The site on Corallincola TusB, a sulfurtransferase complex subunit, poses a problem of mixed chemistry. Exposed methionine, valine and leucine side chains lie beside charged groups, so a binder must cover nonpolar surface while accommodating acids and bases.

Target sequence: MKPLIILSEPLPAATATSLPSDSTLLLRAEACLMLHQPDQYAWLTQHSGECLVLADDATARGVRSGSQDFHLITMDEMVDLTLTHQPVISW

Starting 65-residue minibinder: NNYRLVVLYDKDGVPLLLFDSFDPKNIKLIVSKLEKFAKEHGYSVKVFTLEEAKKNFPEYKSDYR

This is the structural model for those sequences.
């Protein structure tokens, strides 16, 4: 079962190198701000695992739609993911 | 304020998952789903106010704290 890594703040590219390459990423809270700085956080689009974004947190920060590289999910979906992934790590 | 931290504990009282929000609708949803899951697995759920969350989980990072 793939790891789920929950990011609640922006993560620099240098630190991102320690993420499991096949992990599913979930951006919430201030981590959603990375989507406004795609050059600084280009590592997000280079991550091989799925990149998910909590819609309510993204909308609060001016991100209203997903893209080919990341998908908006609801809080209901986030809870389901945390209950069906192992391990769940809040970075 | 409406901040709540919802924590799912395993059978041994070890925290497994933490969720927070300022939105009462989200808190209701989280509690409902986690209590159902906890009942099925013999786990437990506890809900904390902001001040309780600061005392019990001071290192938990959140947009809302």
């Amino acid at each position: 079962m793939k790891p789920l890594i929950i990011l609640s703040e922006p993560l620099p590219a240098a630190t991102a190198t320690s993420l499991p390459s096949d992990s599913t990423l979930l951006l919430r809270a201030e981590a959603c701000l990375m989507l406004h700085q795609p050059d600084q956080y280009a590592w997000l689009t280079q991550h091989s695992g799925e990149c998910l974004v909590l819609a309510d947190d993204a909308t609060a920060r001016g991100v209203r739609s997903g893209s080919q590289d990341f998908h908006l999910i609801t809080m209901d979906e986030m809870v389901d993911l945390t209950l069906t992934h192992q391990p769940v790590i809040s970075w | 304020n409406n901040y709540r931290l919802v924590v799912l504990y395993d059978k041994d009282g070890v925290p497994l998952l933490l969720f927070d929000s300022f939105d009462p609708k989200n808190i209701k949803l989280i509690v409902s789903k986690l209590e159902k899951f906890a009942k099925e697995h013999g786990y437990s759920v506890k809900v904390f106010t902001l001040e309780e969350a600061k005392k019990n989980f001071p290192e938990y990072k959140s947009d809302y704290r």

All structures and binding effects described here are computed predictions rather than measurements. Each design is made from, and compared with, the best so far, called the working design. Mutations always refer to the binder.

## Design 1: K33E

Adding K33E should make predicted binding much weaker. In the binder's first helix, K33 lies against target D76 and V79 and forms salt bridges with D76 and D80. Glutamate probably turns that attraction into repulsion, and no reliable pose emerges. K33 stays.

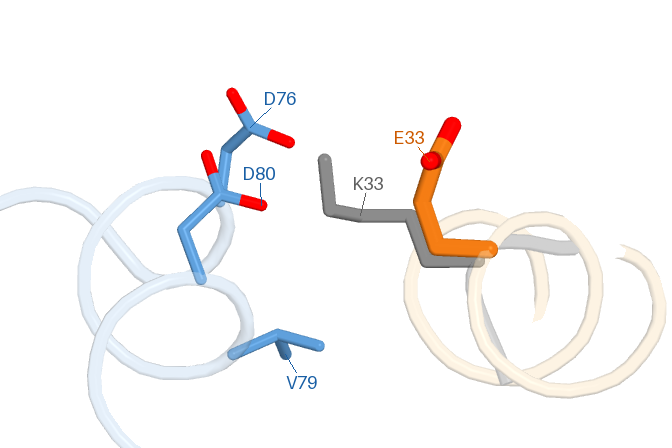
K33E overlaid on the earlier pose near target D76, V79 and D80, with the old side chain gray, the new one orange and target residues blue. In every panel, a dashed line is a polar contact in that particular model; the description keeps to bonds found in a majority of the models.

## Design 2: Y60G, Y64W

With Y60G and Y64W, predicted association seems to hold. Loop position 60 loses a marginal contact with target R28, while position 64 trades a hydrogen bond to target D57 for a light touch on V88 and S90. The pose shifts, breaking the salt bridges of binder K61 and D63 at no apparent net cost. Neither mutation is kept.

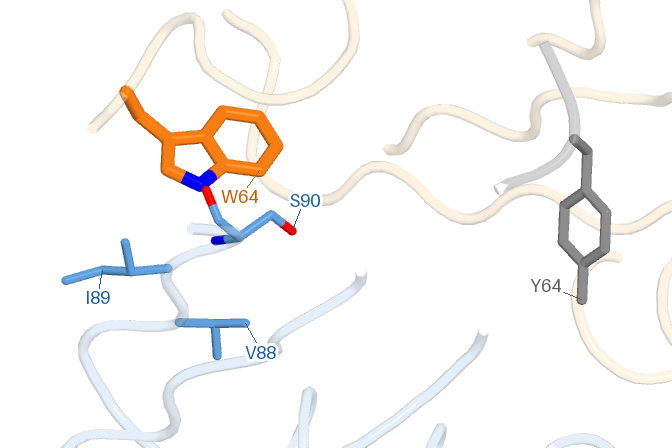
Y64W near target V88, I89 and S90, with the old binder overlaid on the new pose.

## Design 3: F19Y, L29F

The predicted effect of F19Y and L29F is that binding gets weaker. F19, on the binder's second strand, covers target M78, V79 and T82, and helical L29 meets target M75 and D76. An added hydroxyl or a bulkier ring may fit poorly there, but the pose is uncertain. Both are dropped.

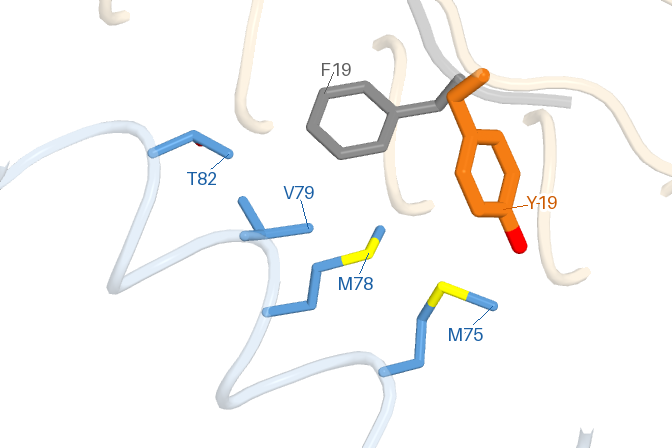
F19Y beside target M75, M78, V79 and T82.

## Design 4: F19A, L29V, L34F

Adding F19A, L29V and L34F is expected to weaken binding. The first two remove nonpolar bulk, while the third enlarges a helical side chain resting on target L83. Gaps or crowding could be responsible, and no dependable pose distinguishes them. The working design stands.

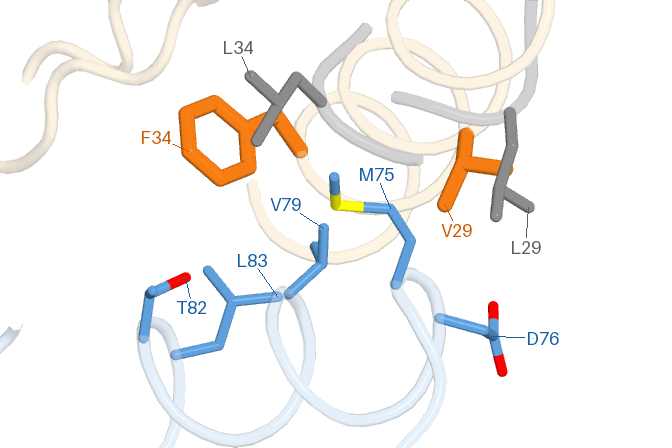
L34F and L29V near target M75, D76, V79 and L83.

## Design 5: N26D, V31A

With N26D and V31A, modelled association seems to deteriorate. In the first helix, N26 hydrogen bonds to target D56 and touches M75, whereas V31 has no steady target contact. The new charge or poorer internal packing might matter, but the pose is unresolved. Both are discarded.

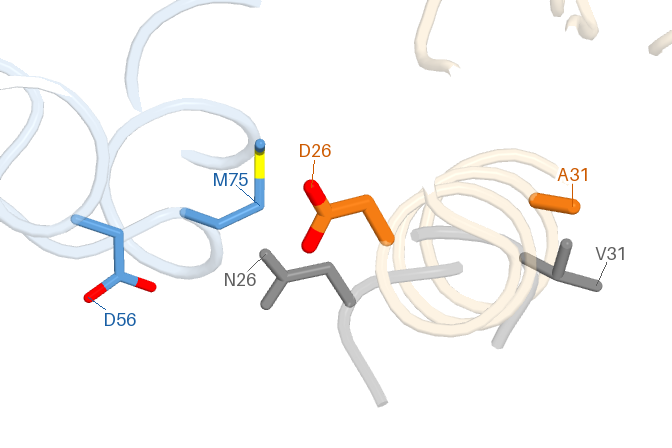
N26D and V31A, with target D56 and M75.

## Design 6: L17E, L34M

The expected effect of L17E and L34M is that binding gets weaker. Strand residue L17 covers target T82 and V88, where a carboxylate could be costly to bury, and L34 meets target L83. No clear pose results, and neither mutation is retained.

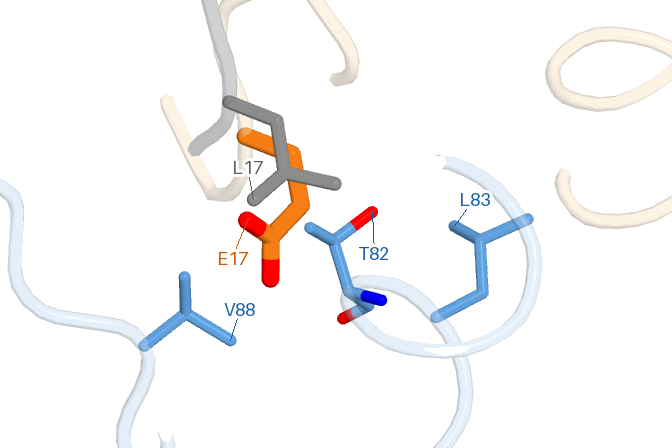
L17E near target T82, L83 and V88.

## Design 7: L34M

Adding L34M alone should also make predicted binding weaker. The pose is unreliable, but branched leucine may fit against target L83 better than flexible methionine does. L34 stays, and the previous loss cannot be assigned specifically to L17E.

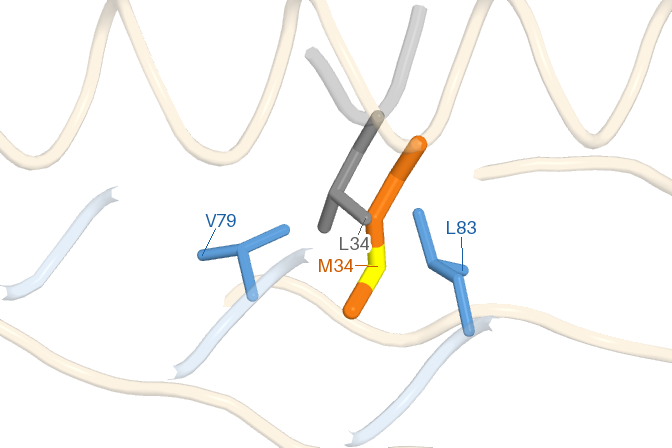
L34M beside target V79 and L83.

## Design 8: N26D

With N26D alone, predicted association seems unchanged. Aspartate loses the hydrogen bond to target D56 but still touches M75, so that bond appears dispensable. This points to V31A, or the combination, as the problem in design 5. N26D is not adopted here.

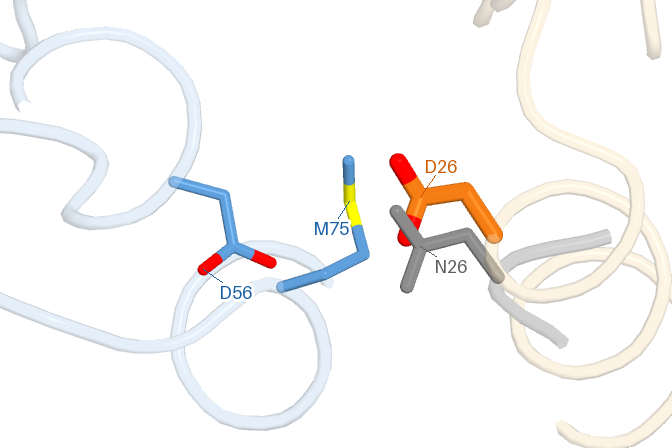
N26D beside target D56 and M75.

## Design 9: K33H, D63Q

The computed effect of K33H and D63Q is that binding weakens. Shorter, mostly neutral histidine is poorly suited to replace lysine's salt bridges with target D76 and D80. Glutamine removes the charge that pairs loop residue D63 with target R61. The pose is uncertain, and both are rejected.

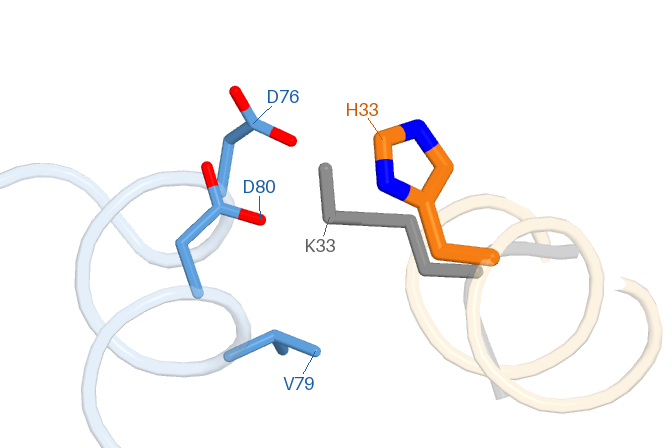
K33H overlaid on the earlier pose near target D76, V79 and D80.

## Design 10: D63I

Adding D63I is predicted to make binding much tighter. Isoleucine gives up the salt bridge to target R61, keeps contact with A29 and also rests on R28. Binder K61 exchanges its salt bridge with target E9 for packing on S90 and W91, and binder F19 reaches target M75. Nonpolar contact apparently outweighs the lost ion pairs, which may have been weakened by water. This becomes the working design.

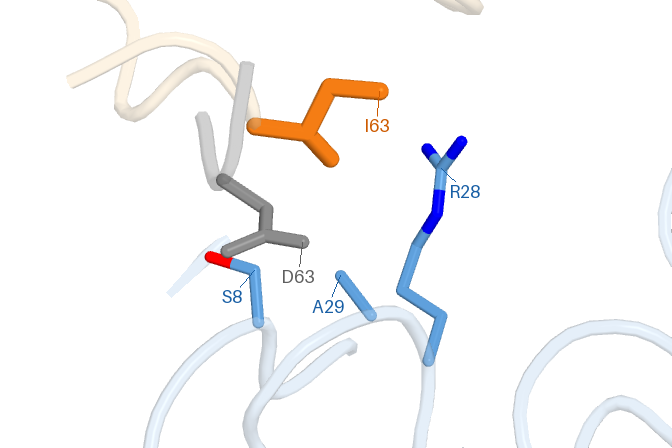
D63I near target S8, R28 and A29, with the old binder overlaid on the new pose.

## Design 11: F19H, D20Q

With F19H and D20Q, predicted association seems to deteriorate sharply. Histidine brings polarity to the patch around target M78 and V79. Glutamine cannot keep the salt bridge from strand residue D20 to target R28, which D20 also engages through a backbone hydrogen bond. Either could explain the lack of a credible pose, and both are dropped.

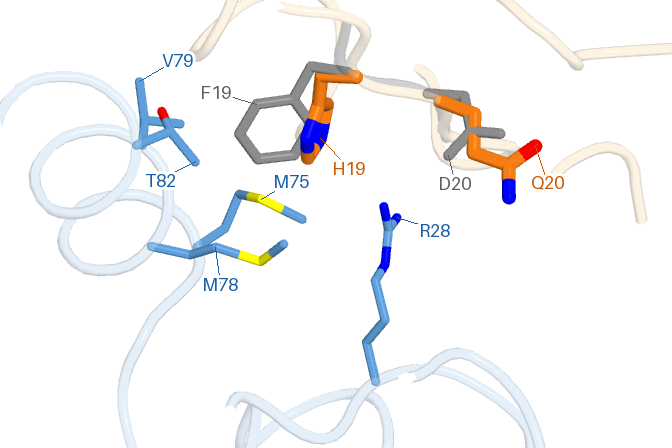
F19H and D20Q overlaid on the earlier pose near target R28, M75, M78, V79 and T82.

## Design 12: F19K, N26D, Y60S

The predicted effect of F19K, N26D and Y60S is that binding gets much weaker. Lysine puts a charge on the same nonpolar patch, and serine removes a ring that now rests on target S90. N26D was tolerated earlier, making the other two likelier causes, although no pose is trustworthy. None is kept.

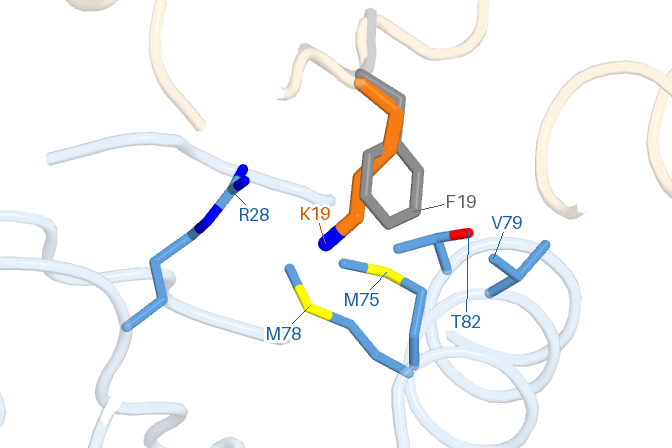
F19K overlaid on the earlier pose near target M75, M78, V79 and T82.

## Design 13: F19L, F37Y

Adding F19L and F37Y should make modelled binding tighter. Leucine only grazes target M78 and V79, covering less than phenylalanine did, while helical Y37 preserves the ring's contact with target L83. These contacts do not explain the gain, and neither mutation can be credited alone. Both enter the working design.

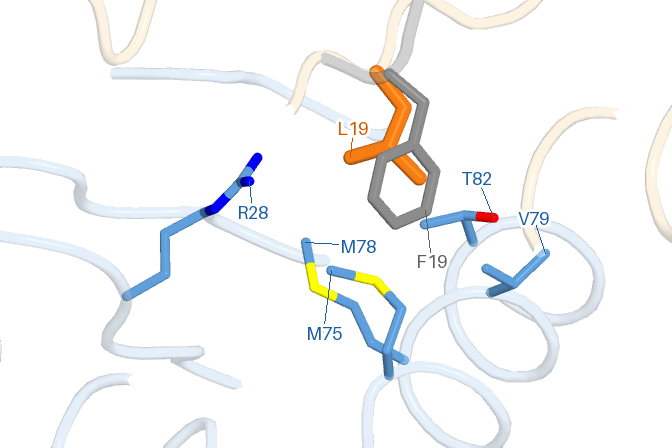
F19L near target M75, M78, V79 and T82.

## Design 14: L17V, K33L, K61L

With L17V, K33L and K61L, modelled association seems to deteriorate greatly, leaving no reliable pose. Valine shortens the side chain facing target T82 and V88, and K61L alters the contact with target S90 and W91. K33L removes the charge facing target D76 and D80, a plausible cause given design 1. The set is discarded.

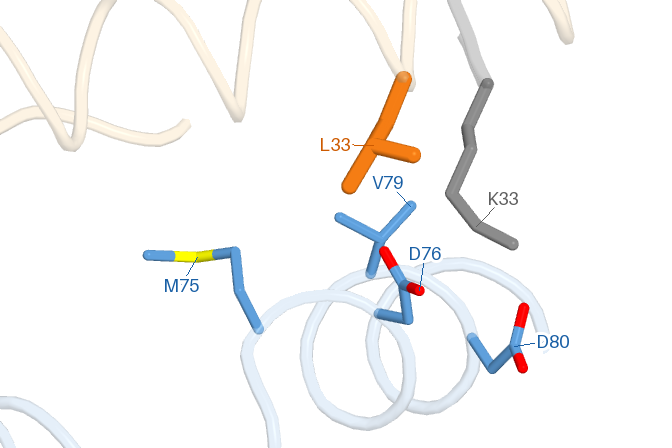
K33L beside target M75, D76, V79 and D80.

## Design 15: I30T

The expected effect of I30T is that binding gets neither stronger nor weaker. This helical position exchanges contact with target M75 for contact with V79. Threonine's branched shape may preserve enough packing despite its hydroxyl. I30 stays.

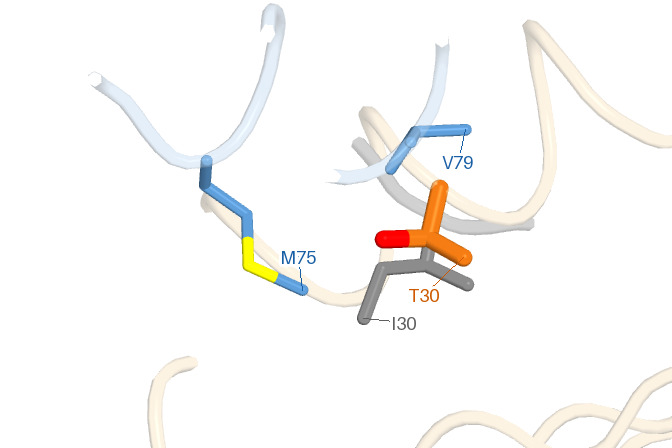
I30T near target M75 and V79.

## Design 16: L17V, N26D, R65H

Adding L17V, N26D and R65H is predicted to tighten binding. V17 keeps target T82 but loses V88, and D26 still touches target M75. At the binder's C-terminus, histidine gives up arginine's hydrogen bond to target S8 and salt bridge with E9, merely brushing E9 and E30.

Elsewhere, binder L19 settles onto target M78, binder I30 gains target V79, and binder K33 hydrogen bonds to the backbone of target D76. Closer seating may explain the gain, though no single mutation is isolated. All three join the working design.

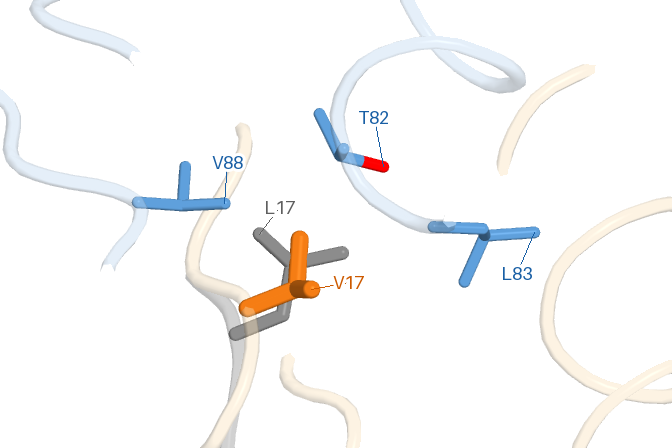
L17V near target T82, L83 and V88.

## Design 17: L8F, Y37K

With L8F and Y37K, predicted association seems to hold. On the binder's first strand, F8 packs against target L83, which leucine scarcely reached. K37 retains contact with that same target residue, presumably through its methylene chain. Neither is kept.

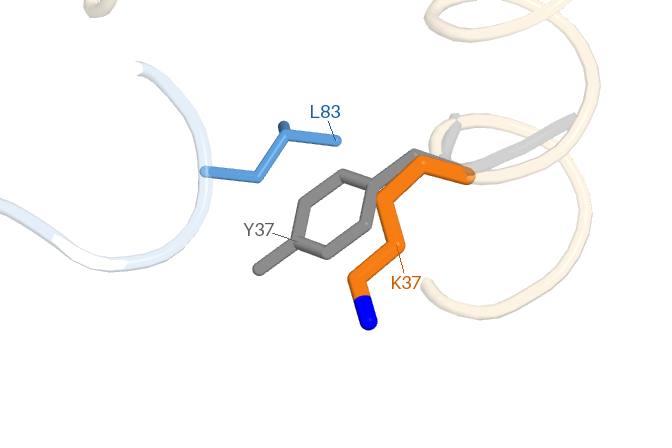
Y37K beside target L83.

## The final design

Design 16 is the best overall, carrying L17V, F19L, N26D, F37Y, D63I and R65H. Its interface is modelled with confidence, and its predicted binding is far stronger than at the start.

Final sequence: NNYRLVVLYDKDGVPLVLLDSFDPKDIKLIVSKLEKYAKEHGYSVKVFTLEEAKKNFPEYKSIYH

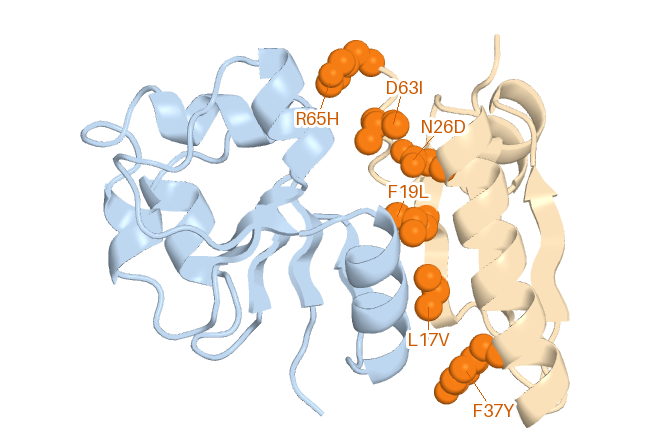
The final complex, with the target pale blue, the binder pale orange and mutated side chains as orange spheres.

## What the target asks of a binder

The predictions favor nonpolar coverage of target M75, M78, V79, T82 and L83, supplied by binder V17, L19, L29, I30, L34 and Y37. Fit appears to matter more than size: leucine serves at 19 and is preferred to methionine at 34, while positions 26, 30 and 37 tolerate some variation.

They also favor lysine at binder position 33, facing target D76 and D80, and support retaining binder D20 against target R28, although D20 is never changed alone. In the binder's terminal loop, isoleucine at 63 against target R28 and A29 gives the clearest predicted gain, with Y60 and K61 resting on target S90.

The main thing to avoid is an acid at binder position 33. Neutral residues there, and polar or charged ones at 17 and 19, also look risky, though that evidence comes from combined mutations. Salt bridges at binder positions 61, 63 and 65 appear expendable.